Side-chain requirements of a nanobody designed against precorrin-2 dehydrogenase

A histidine in a surface loop, just beyond two helical glutamates, marked the site addressed on the target, precorrin-2 dehydrogenase from Megasphaera. The binder was a nanobody (VHH). No binding measurements entered this work, and every structure and outcome was predicted.

The target sequence was: MYPINLDLTGQACLVLGGGSVAERKVRRLLDEGAVVTVIAPALTPALQILAEEHQLSWQRRTYQPGDETTFFLIICATDDEAVSQAVSAAAKAQGKLLNVCDVPDLCNFTLPSIVRQGDLQLTISTNGKAPAFSRWLRKHLEQHFDERYGRWMAELAAIRKEGQALLATSRDRQAFWRQALTDDVMDLVENNEIDAASSLLRKRLAAWERKNHET

The starting nanobody was: EVQLVESGGGLVQPGGSLTLSCAASGFAVSTSNNAWYRQAPGKKRELVAGINPIDVTDYMDSVKGRFTISRDNAKNSVYLQMNSLRAEDTAVYYCATRLIVPRGEPGRGNPMLWGQGTLVTVSS

A model of the two together, with the target as the first chain:
């Protein structure tokens, strides 16, 4: 499997089904800024609220051949085997991104397990070979990469923006960052000393800027 | 400044027709989720018709086949064509827009933008 991150902002996405599995997929797509259409004869109460608020477009019916044609990405979250096979064949023939929930052979992309803290995202995939190990590993990584890392990512983003103002060239910025994140900085992060880690990194940035002015 | 301005409301006889217009400014109707809502006295506001950027339309059951939502990108406007009007269609009609906001920009996940409303009265 080739790993990618997709920007779904404004992209047309189709979800088939209106149950709890569909609800989780719809919420994730909406969080990514997708234009979501749901085709299902019935929706969960939560999905009905989203439709009433026009956060998604609801077509109250079952799948018809050709429904996929205007969409970039399709998630099939119905238990109807005939629908799953029909939409998979049609979407693949048209080069669409298609996932059929719990039926890997019908998919051309997968949805990995995710650990997320702010802008930090870790994904876990075992190519379907070890789902119990994948769950254990996700829980393990979630315990280690907790809210400290969300705050750390926010500090790194701020310091990177400061470095763009202080270091004139892309080469100087790259050179700084290759040397800046050492074990002493990361030990502070691991001990939940985010302010101290940030202060140390800012001191290094200031020292690097002075060095560049001494030529 | 983002604005929605409705027009075209009025008094009409049962079986008549009326076209509501919604002029948008400060954003493009071609890249947003657009809708018409209505609110009759003593009732909650309800979705009448919607249109999304890829021209998927949806309608409440009682207006299917009678009402048509459309969008004119050149005029930056959304329309509601209402045919075969009935007394129960009497309400204040609102144009509404949900903006599609890129990741990390202010206003992502915000509530809909609303127009001022235009009254439609169906009376013999």
């Amino acid at each position: 499997m080739y790993p990618i991150n997709l920007d779904l902002t404004g992209q047309a996405c189709l979800v088939l089904g209106g149950g709890s599995v569909a609800e989780r997929k719809v919420r994730r797509l909406l969080d990514e800024g997708a234009v979501v259409t749901v085709i299902a004869p019935a929706l969960t109460p939560a999905l009905q609220i989203l439709a009433e608020e026009h956060q998604l477009s609801w077509q109250r019916r079952t799948y018809q051949p050709g429904d996929e044609t205007t969409f970039f990405l399709i998630i099939c979250a119905t238990d109807d085997e005939a629908v799953s096979q029909a939409v998979s064949a049609a979407a693949k023939a048209q080069g669409k991104l298609l996932n059929v929930c719990d039926v890997p052979d019908l998919c051309n992309f997968t949805l990995p397990s995710i650990v997320r803290q702010g802008d930090l995202q870790l994904t876990i995939s075992t190519n379907g070979k070890a789902p119990a190990f994948s769950r254990w590993l996700r829980k393990h990584l979630e315990q280690h990469f907790d809210e400290r890392y969300g705050r750390w990512m926010a500090e790194l983003a701020a310091i990177r923006k400061e470095g763009q103002a202080l270091l004139a060239t892309s080469r100087d910025r790259q050179a700084f960052w290759r040397q800046a994140l050492t074990d002493d900085v990361m030990d502070l992060v691991e001990n939940n000393e985010i302010d101290a880690a940030s202060s140390l990194l800012r001191k290094r940035l200031a020292a690097w800027e002075r060095k560049n002015h001494e030529t | 400044e983002v604005q929605l301005v409705e027009s075209g409301g009025g008094l009409v006889q049962p079986g008549g027709s009326l076209t509501l217009s919604c002029a948008a400014s400060g954003f493009a109707v071609s890249t947003s989720n657009n809708a018409w809502y209505r609110q009759a006295p003593g009732k909650k506001r309800e979705l009448v018709a919607g249109i999304n950027p890829i021209d998927v339309t949806d309608y409440m059951d009682s207006v299917k086949g009678r009402f048509t939502i459309s969008r004119d990108n050149a005029k930056n406007s959304v329309y509601l064509q209402m045919n075969s009007l009935r007394a129960e269609d009497t309400a204040v009609y609102y144009c509404a827009t949900r903006l599609i906001v890129p990741r990390g920009e202010p206003g992502r996940g915000n509530p809909m933008l609303w127009g001022q409303g235009t009254l439609v009265t169906v009376s013999s």

Residues were numbered sequentially along each chain, without an antibody scheme. In the starting model the target histidine, His54, formed a hydrogen bond with the backbone of binder Asn34 and lay against binder Ala35. Binder Tyr37 and Arg98 bonded to the backbone of target Glu52 and Glu53, respectively. The nanobody's CDR2 loop covered target strands bearing Ala12, Val35 and Gln59, and its framework Asp61 formed a salt bridge with target Arg60. Each mutant was made from, and compared with, the best design so far, termed the incumbent. All changes were in the nanobody.

The first mutant combined Ala35 to Thr in CDR1, Asn52 to Asp in CDR2, and Arg98 to Lys and Pro102 to Ser in CDR3. On the target, the alanine had touched His54, the asparagine Val35, the arginine Glu53 and Gln55, and the proline Thr9. Swapping in these residues was predicted to leave a far weaker binder. The mutant could not be placed reliably on the target, and no single change could be blamed.

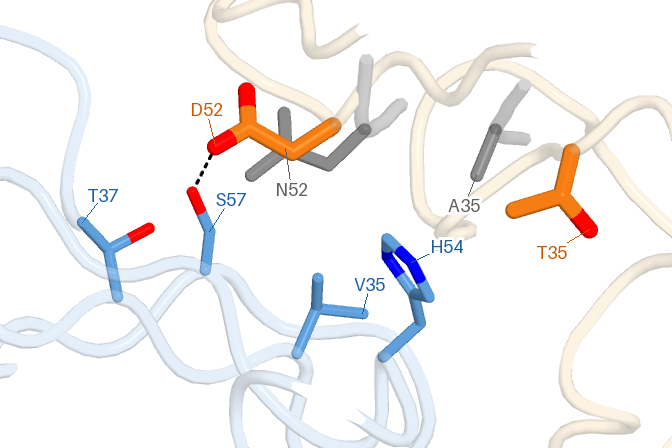
Asn52 to Asp and Ala35 to Thr near target Val35, Thr37, His54 and Ser57, with old side chains gray, new ones orange and target residues blue. Dashes in these pictures mark polar contacts in a single prediction; the text counts only contacts that most of the models share.

The next mutant carried only Ala35 to Leu, replacing the methyl group that rested against target His54. With this change, recognition of the target was expected to deteriorate sharply. No dependable complex emerged, but the likely cause was crowding, since leucine needs much more room than alanine.

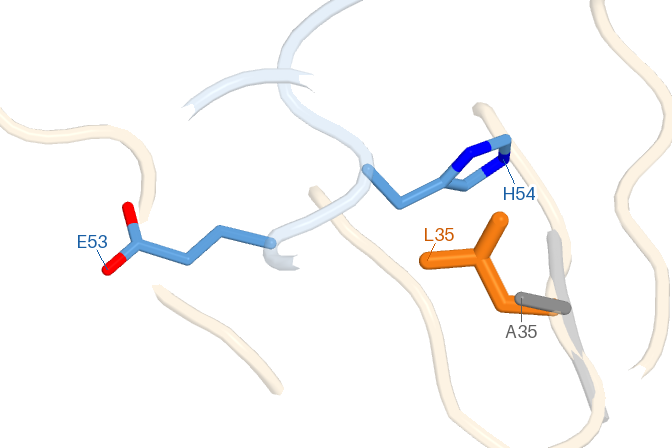
Ala35 to Leu, laid onto the incumbent's pose, beside target Glu53 and His54.

Gly50 to Tyr altered a CDR2 residue that had only grazed target His54. The computed verdict on binding was a large loss, with no well-defined binding mode. An aromatic ring probably could not fit where glycine had left space near the histidine.

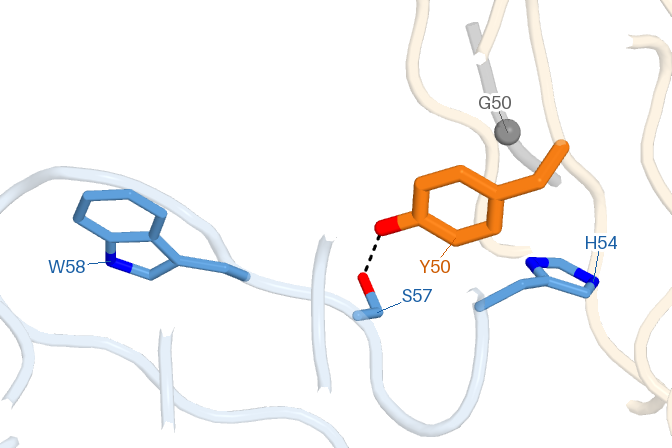
Gly50 to Tyr with target His54, Ser57 and Trp58.

Arg103 to Asn shortened and neutralized a CDR3 side chain in slight contact with target Thr9 and Glu32. The substitution was predicted to make the nanobody a much weaker binder. Its placement became uncertain, and the sparse original contacts did not explain so large an effect, although lost attraction to nearby acidic groups was one possibility.

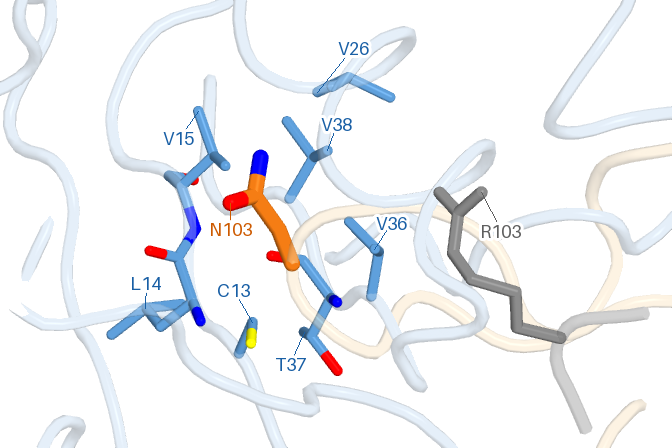
Arg103 to Asn, superposed on the earlier pose, with target residues including Leu14, Val26 and Val36.

Another mutant joined Ile51 to Asn and Asp58 to His in CDR2 with Arg98 to His and Arg108 to Ser in CDR3. Both CDR2 residues had brushed target His54, the aspartate also skirting target Ser57 to Gln59. Arg98 had bonded to target Glu53, whereas Arg108 had no stable partner. Predicted recognition deteriorated severely, and no trustworthy pose was found. Histidine may have been too short to keep the arginine's bond, but its effect was not isolated.

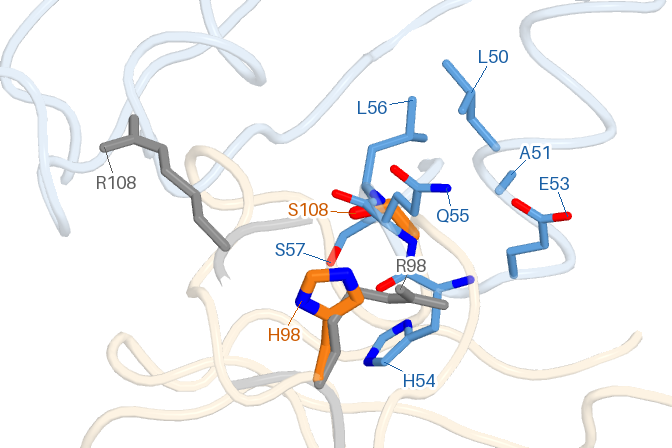
Arg98 to His and Arg108 to Ser, overlaid on the earlier pose, with target Glu53, His54 and Gln55.

Ile51 to Thr, Arg98 to Tyr and Met112 to Ile were then tried together. The isoleucine had lightly touched target His54, the arginine had engaged target Glu53 and Gln55, and the CDR3 methionine had skimmed target Glu53 and His54. The binding prediction was a heavy loss. The interface was unresolved, though all three changes bordered the histidine loop and any might have disturbed the fit there.

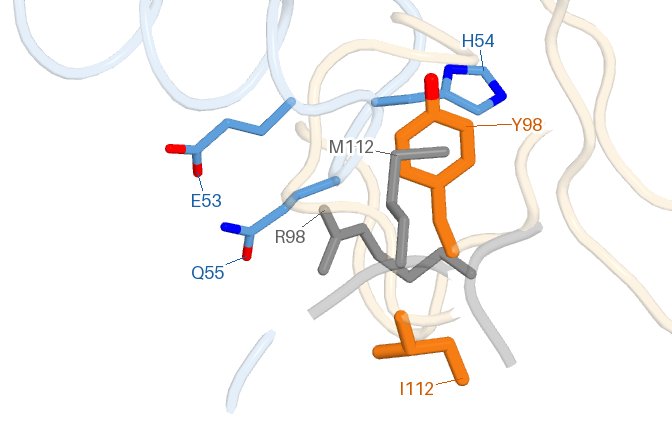
Arg98 to Tyr and Met112 to Ile, laid onto the earlier pose, beside target Glu53, His54 and Gln55.

Asn52 to Gln, Arg98 to Ser and Arg108 to Leu replaced, respectively, a neighbour of target Val35, the hydrogen-bond donor to target Glu53 and a residue without lasting contacts. Swapping these in was expected to give a far weaker binder. No convincing complex was modelled. Serine's short reach or the removal of two positive charges could have contributed.

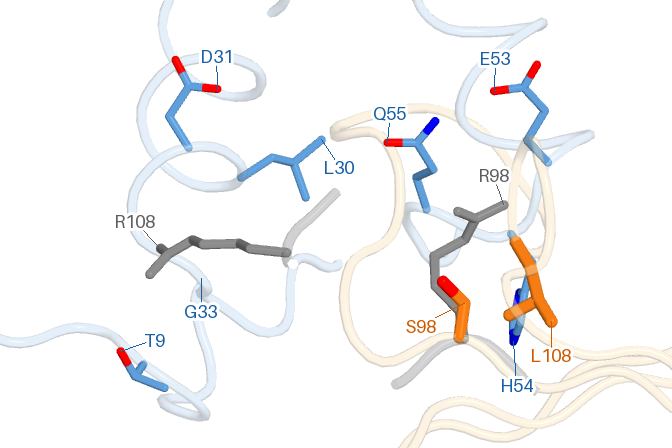
Arg98 to Ser and Arg108 to Leu, superposed on the earlier pose, with target residues including Asp31, Glu53 and Gln55.

Pro102 to Arg exchanged the CDR3 proline lying against target Thr9 for a long, cationic side chain. With this change, recognition was predicted to improve, and the mutant became the incumbent. Arg102 made only glancing contacts with target Thr9, Asp31 and Gly33, but binder Arg103 now formed a salt bridge with target Asp7. Removing the proline may have let the loop settle differently, while the added charge plausibly suited this acidic patch.

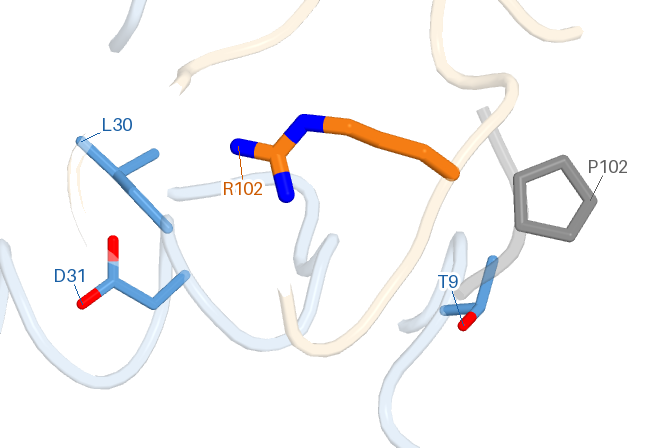
Pro102 to Arg with target Thr9, Leu30 and Asp31.

On that background, Gly50 to Glu, Arg102 to Met and Gly104 to Glu were combined. Gly50 had lain near target His54, and both CDR3 residues had brushed target Asp31. The modelled result for binding was a large loss, without a reliable pose. Crowding at position 50 would agree with the earlier tyrosine result, and the shift toward negative charge may also have repelled the target's carboxylates.

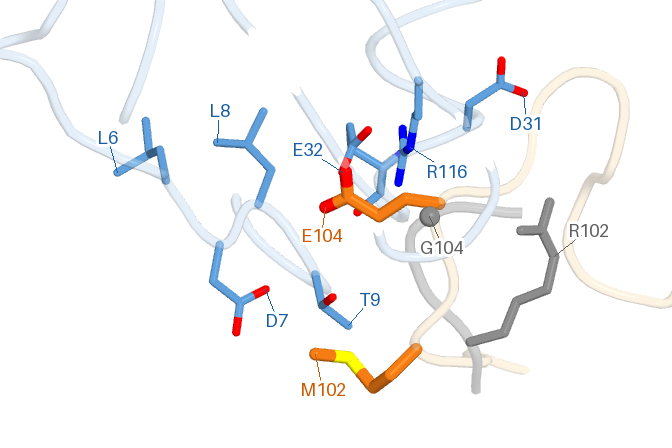
Arg102 to Met and Gly104 to Glu, overlaid on the earlier pose, with target Asp7, Asp31, Glu32 and Arg116.

The following mutant carried Ile54 to Val, Arg102 to Asn and Met112 to Tyr. The CDR2 isoleucine had nestled against target Ala12, Thr70 and Phe71, while the arginine and methionine had made marginal contacts around target Asp31 and His54, respectively. These substitutions were predicted to leave a much weaker binder, whose position could not be established. Reduced nonpolar contact, lost charge and added bulk were all possible causes.

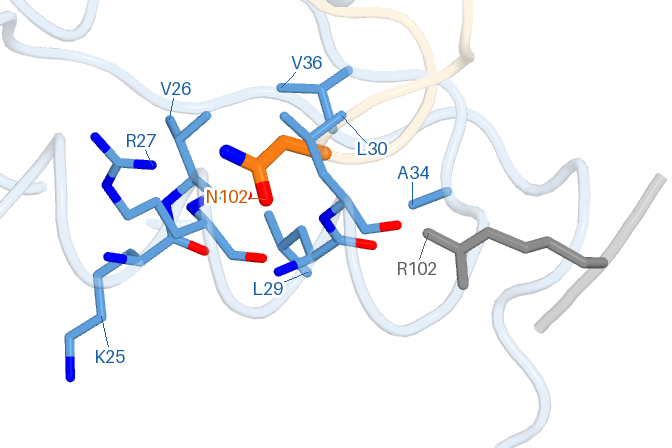
Arg102 to Asn, laid onto the earlier pose, with target residues including Arg27, Leu30 and Ala34.

Arg98 to Leu, Arg103 to Asn and Pro106 to Tyr all fell within CDR3. The old residues had supplied the bond to target Glu53, the salt bridge to target Asp7 and a faint contact with target Asp31. Recognition was expected to deteriorate greatly, and no secure pose was obtained. Leucine's side chain cannot donate a hydrogen bond, and Arg103 to Asn had already been unfavorable alone, so either might have sufficed.

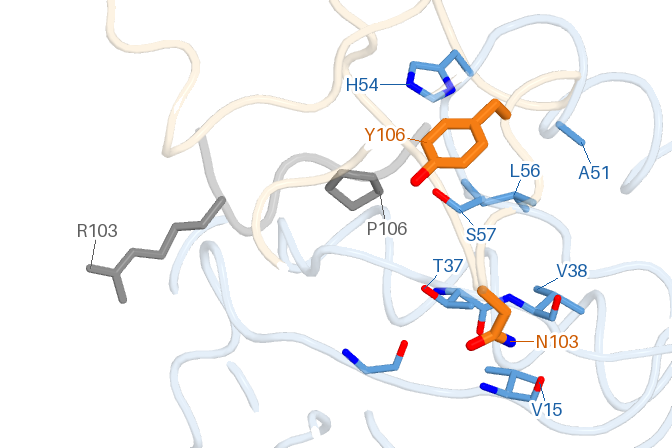
Arg103 to Asn and Pro106 to Tyr, superposed on the earlier pose, with target residues including Thr37, His54 and Ser57.

Ile54 to Asn, Asp58 to Asn and Gly104 to Tyr came next. In the incumbent, the isoleucine met target Ala12, Thr70 and Phe71, the aspartate bonded to the backbone of target Trp58, and the glycine grazed target Asp31. The computed verdict was a gain in binding, and all three changes were carried forward. Binder Asn54 stayed against target Ala12 and hydrogen-bonded to both the backbone and side chain of target Thr70. Binder Asn58 kept only light contacts, Tyr104 leaned on target Glu32, and the unchanged binder Val56 reached target Thr37. The new bonds, the aromatic surface or the removal of a negative charge could each have helped.

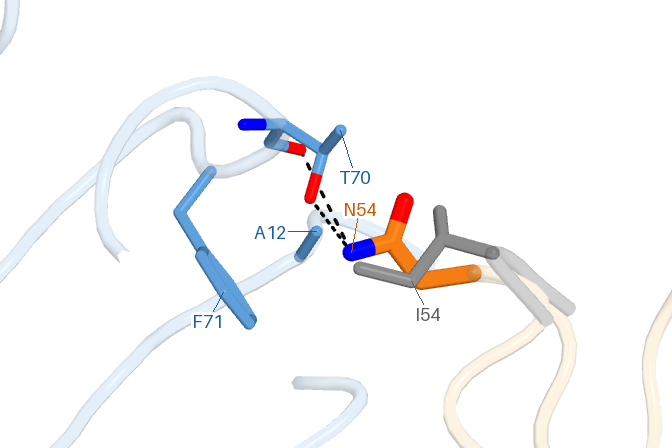
Ile54 to Asn with target Ala12, Thr70 and Phe71.

A further mutant paired Ala28 to Thr and Asn34 to Asp in CDR1 with two reversions, Asn54 to Ile and Tyr104 to Gly. Ala28 had no persistent contact, whereas the others had engaged target His54, Thr70 and Glu32, respectively. Swapping in this set was predicted to weaken binding greatly, and the complex was left undefined. A new carboxylate near the histidine loop, or the loss of the tyrosine, offered possible explanations that could not be separated from the other changes.

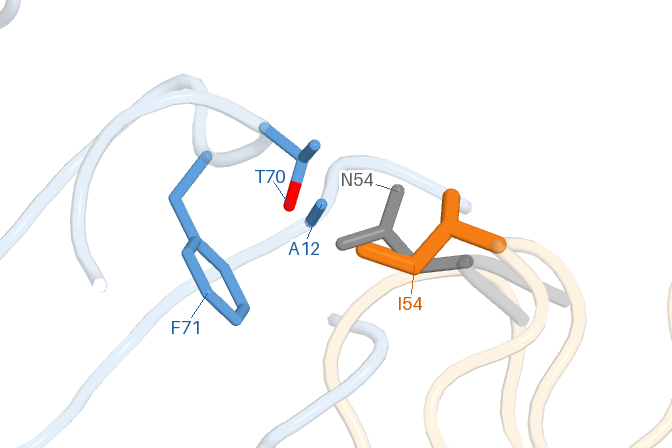
Asn54 to Ile, overlaid on the earlier pose, beside target Ala12, Thr70 and Phe71.

Asn33 to Thr, Arg98 to Lys and Ile100 to Leu were also tested together. The CDR1 asparagine had bonded to the backbone of target His54, the arginine had held target Glu53 and Gln55, and the CDR3 isoleucine had covered target Gly33 and Val35. Modelled recognition deteriorated steeply, with no credible placement. Each change preserved the residue's broad chemical class, suggesting that exact shape or bonding geometry mattered at one or more of these positions.

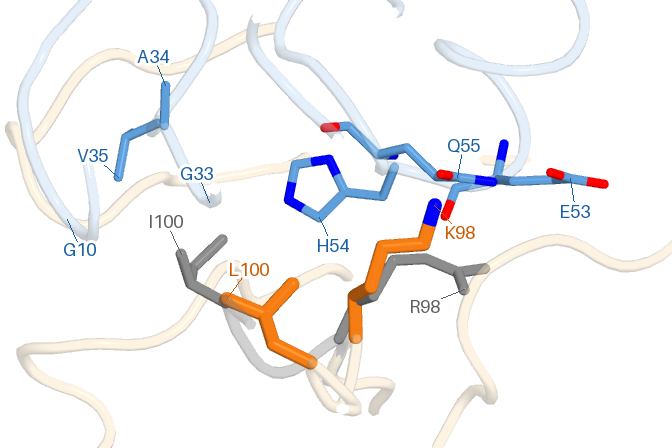
Ile100 to Leu and Arg98 to Lys, laid onto the earlier pose, with target Gly33, Val35, Glu53 and Gln55.

Another combination comprised Asn33 to Leu, Asn54 to Ile, Val56 to Ile and Pro106 to Ser. The asparagines had bonded to target His54 and Thr70, respectively, the valine had rested on target Thr37 and Gln59, and the proline by now had no regular partner. The binding prediction was a gain, and this mutant became the incumbent. Binder Leu33 lay against target His54 and Gln55, Ile54 against target Ala12 and Phe71, and Ile56 added target Phe71 to the valine's contacts. Broader nonpolar contact apparently outweighed the lost hydrogen bonds, although no change was isolated. Position 54 had now moved in both directions within improved mutants, so neither residue could be called superior there.

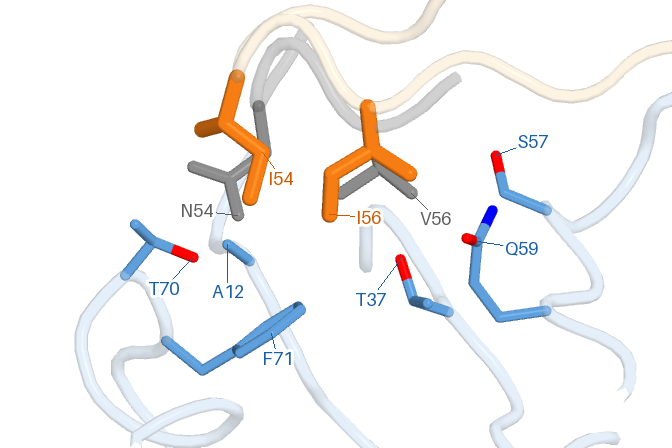
Asn54 to Ile and Val56 to Ile with target Ala12, Thr37, Gln59 and Phe71.

Gly109 to Ser added a small hydroxyl side chain at a CDR3 position that had not consistently touched the target. The substitution was predicted to leave an about equally good binder, and the incumbent was retained. Ser109 formed a hydrogen bond with target Gln55, which perhaps did little more than replace bonds to water.

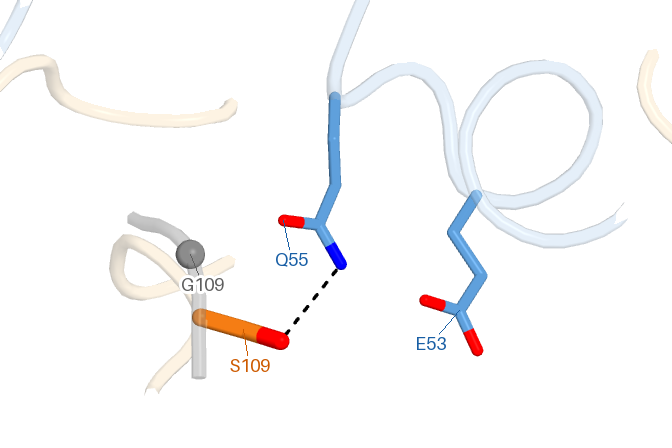
Gly109 to Ser with target Glu53 and Gln55.

Gly109 to Arg placed a long, charged side chain at the same unengaged position. Recognition was expected to continue essentially unaltered, and the change was not kept. Arg109 merely brushed target Gln55, suggesting that positive charge offered little without a suitably placed partner.

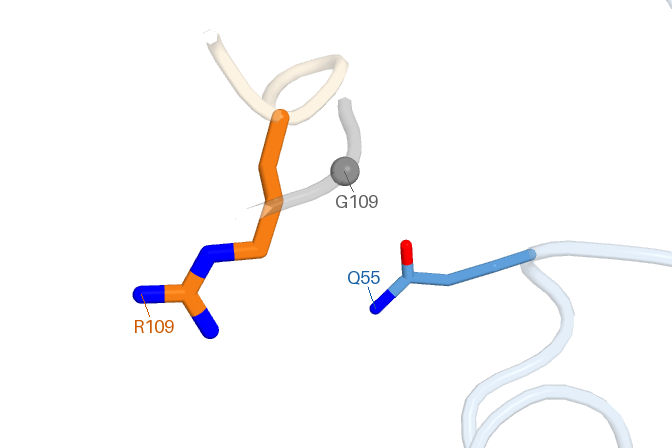
Gly109 to Arg beside target Gln55.

The best design overall therefore carried Asn33 to Leu, Val56 to Ile, Asp58 to Asn, Pro102 to Arg, Gly104 to Tyr and Pro106 to Ser. It was predicted to bind far better than the starting nanobody, and its interface was modelled with confidence.

Its sequence was: EVQLVESGGGLVQPGGSLTLSCAASGFAVSTSLNAWYRQAPGKKRELVAGINPIDITNYMDSVKGRFTISRDNAKNSVYLQMNSLRAEDTAVYYCATRLIVRRYESGRGNPMLWGQGTLVTVSS

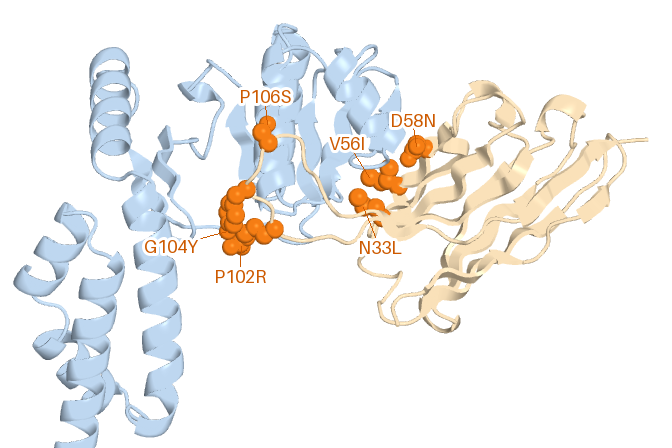
The whole final complex, with the target pale blue, the binder pale orange and side chains differing from the start as orange spheres.

Taken together, the predictions favored a close fit around target His54, supplied by binder Leu33, the backbone of Asn34 and small residues at positions 35 and 50. Binder Tyr37 and Arg98 bonded to the adjoining target backbone, and framework Leu47 rested on target Glu52. Over the target's strands and Phe71, the preferred surface was largely nonpolar, with binder Pro53 and isoleucines at 54, 56 and 100, although asparagine was also accommodated at 54. Binder Asn52 against target Val35 and a backbone bond from binder Thr57 to target Gln59 completed that face. Near the acidic patch, arginines were favored at 102 and 103. In the final model the former paired with target Asp7, the latter made a backbone bond to target Asp31, and binder Tyr104 lay against target Arg116.

The predictions argued most directly against bulk at binder positions 35 and 50 and against asparagine at 103. Mutants that replaced Arg98 or introduced acidic residues also consistently fared poorly, though always with other changes present. Position 109 tolerated both a small polar side chain and a long charged one, with no predicted benefit from either.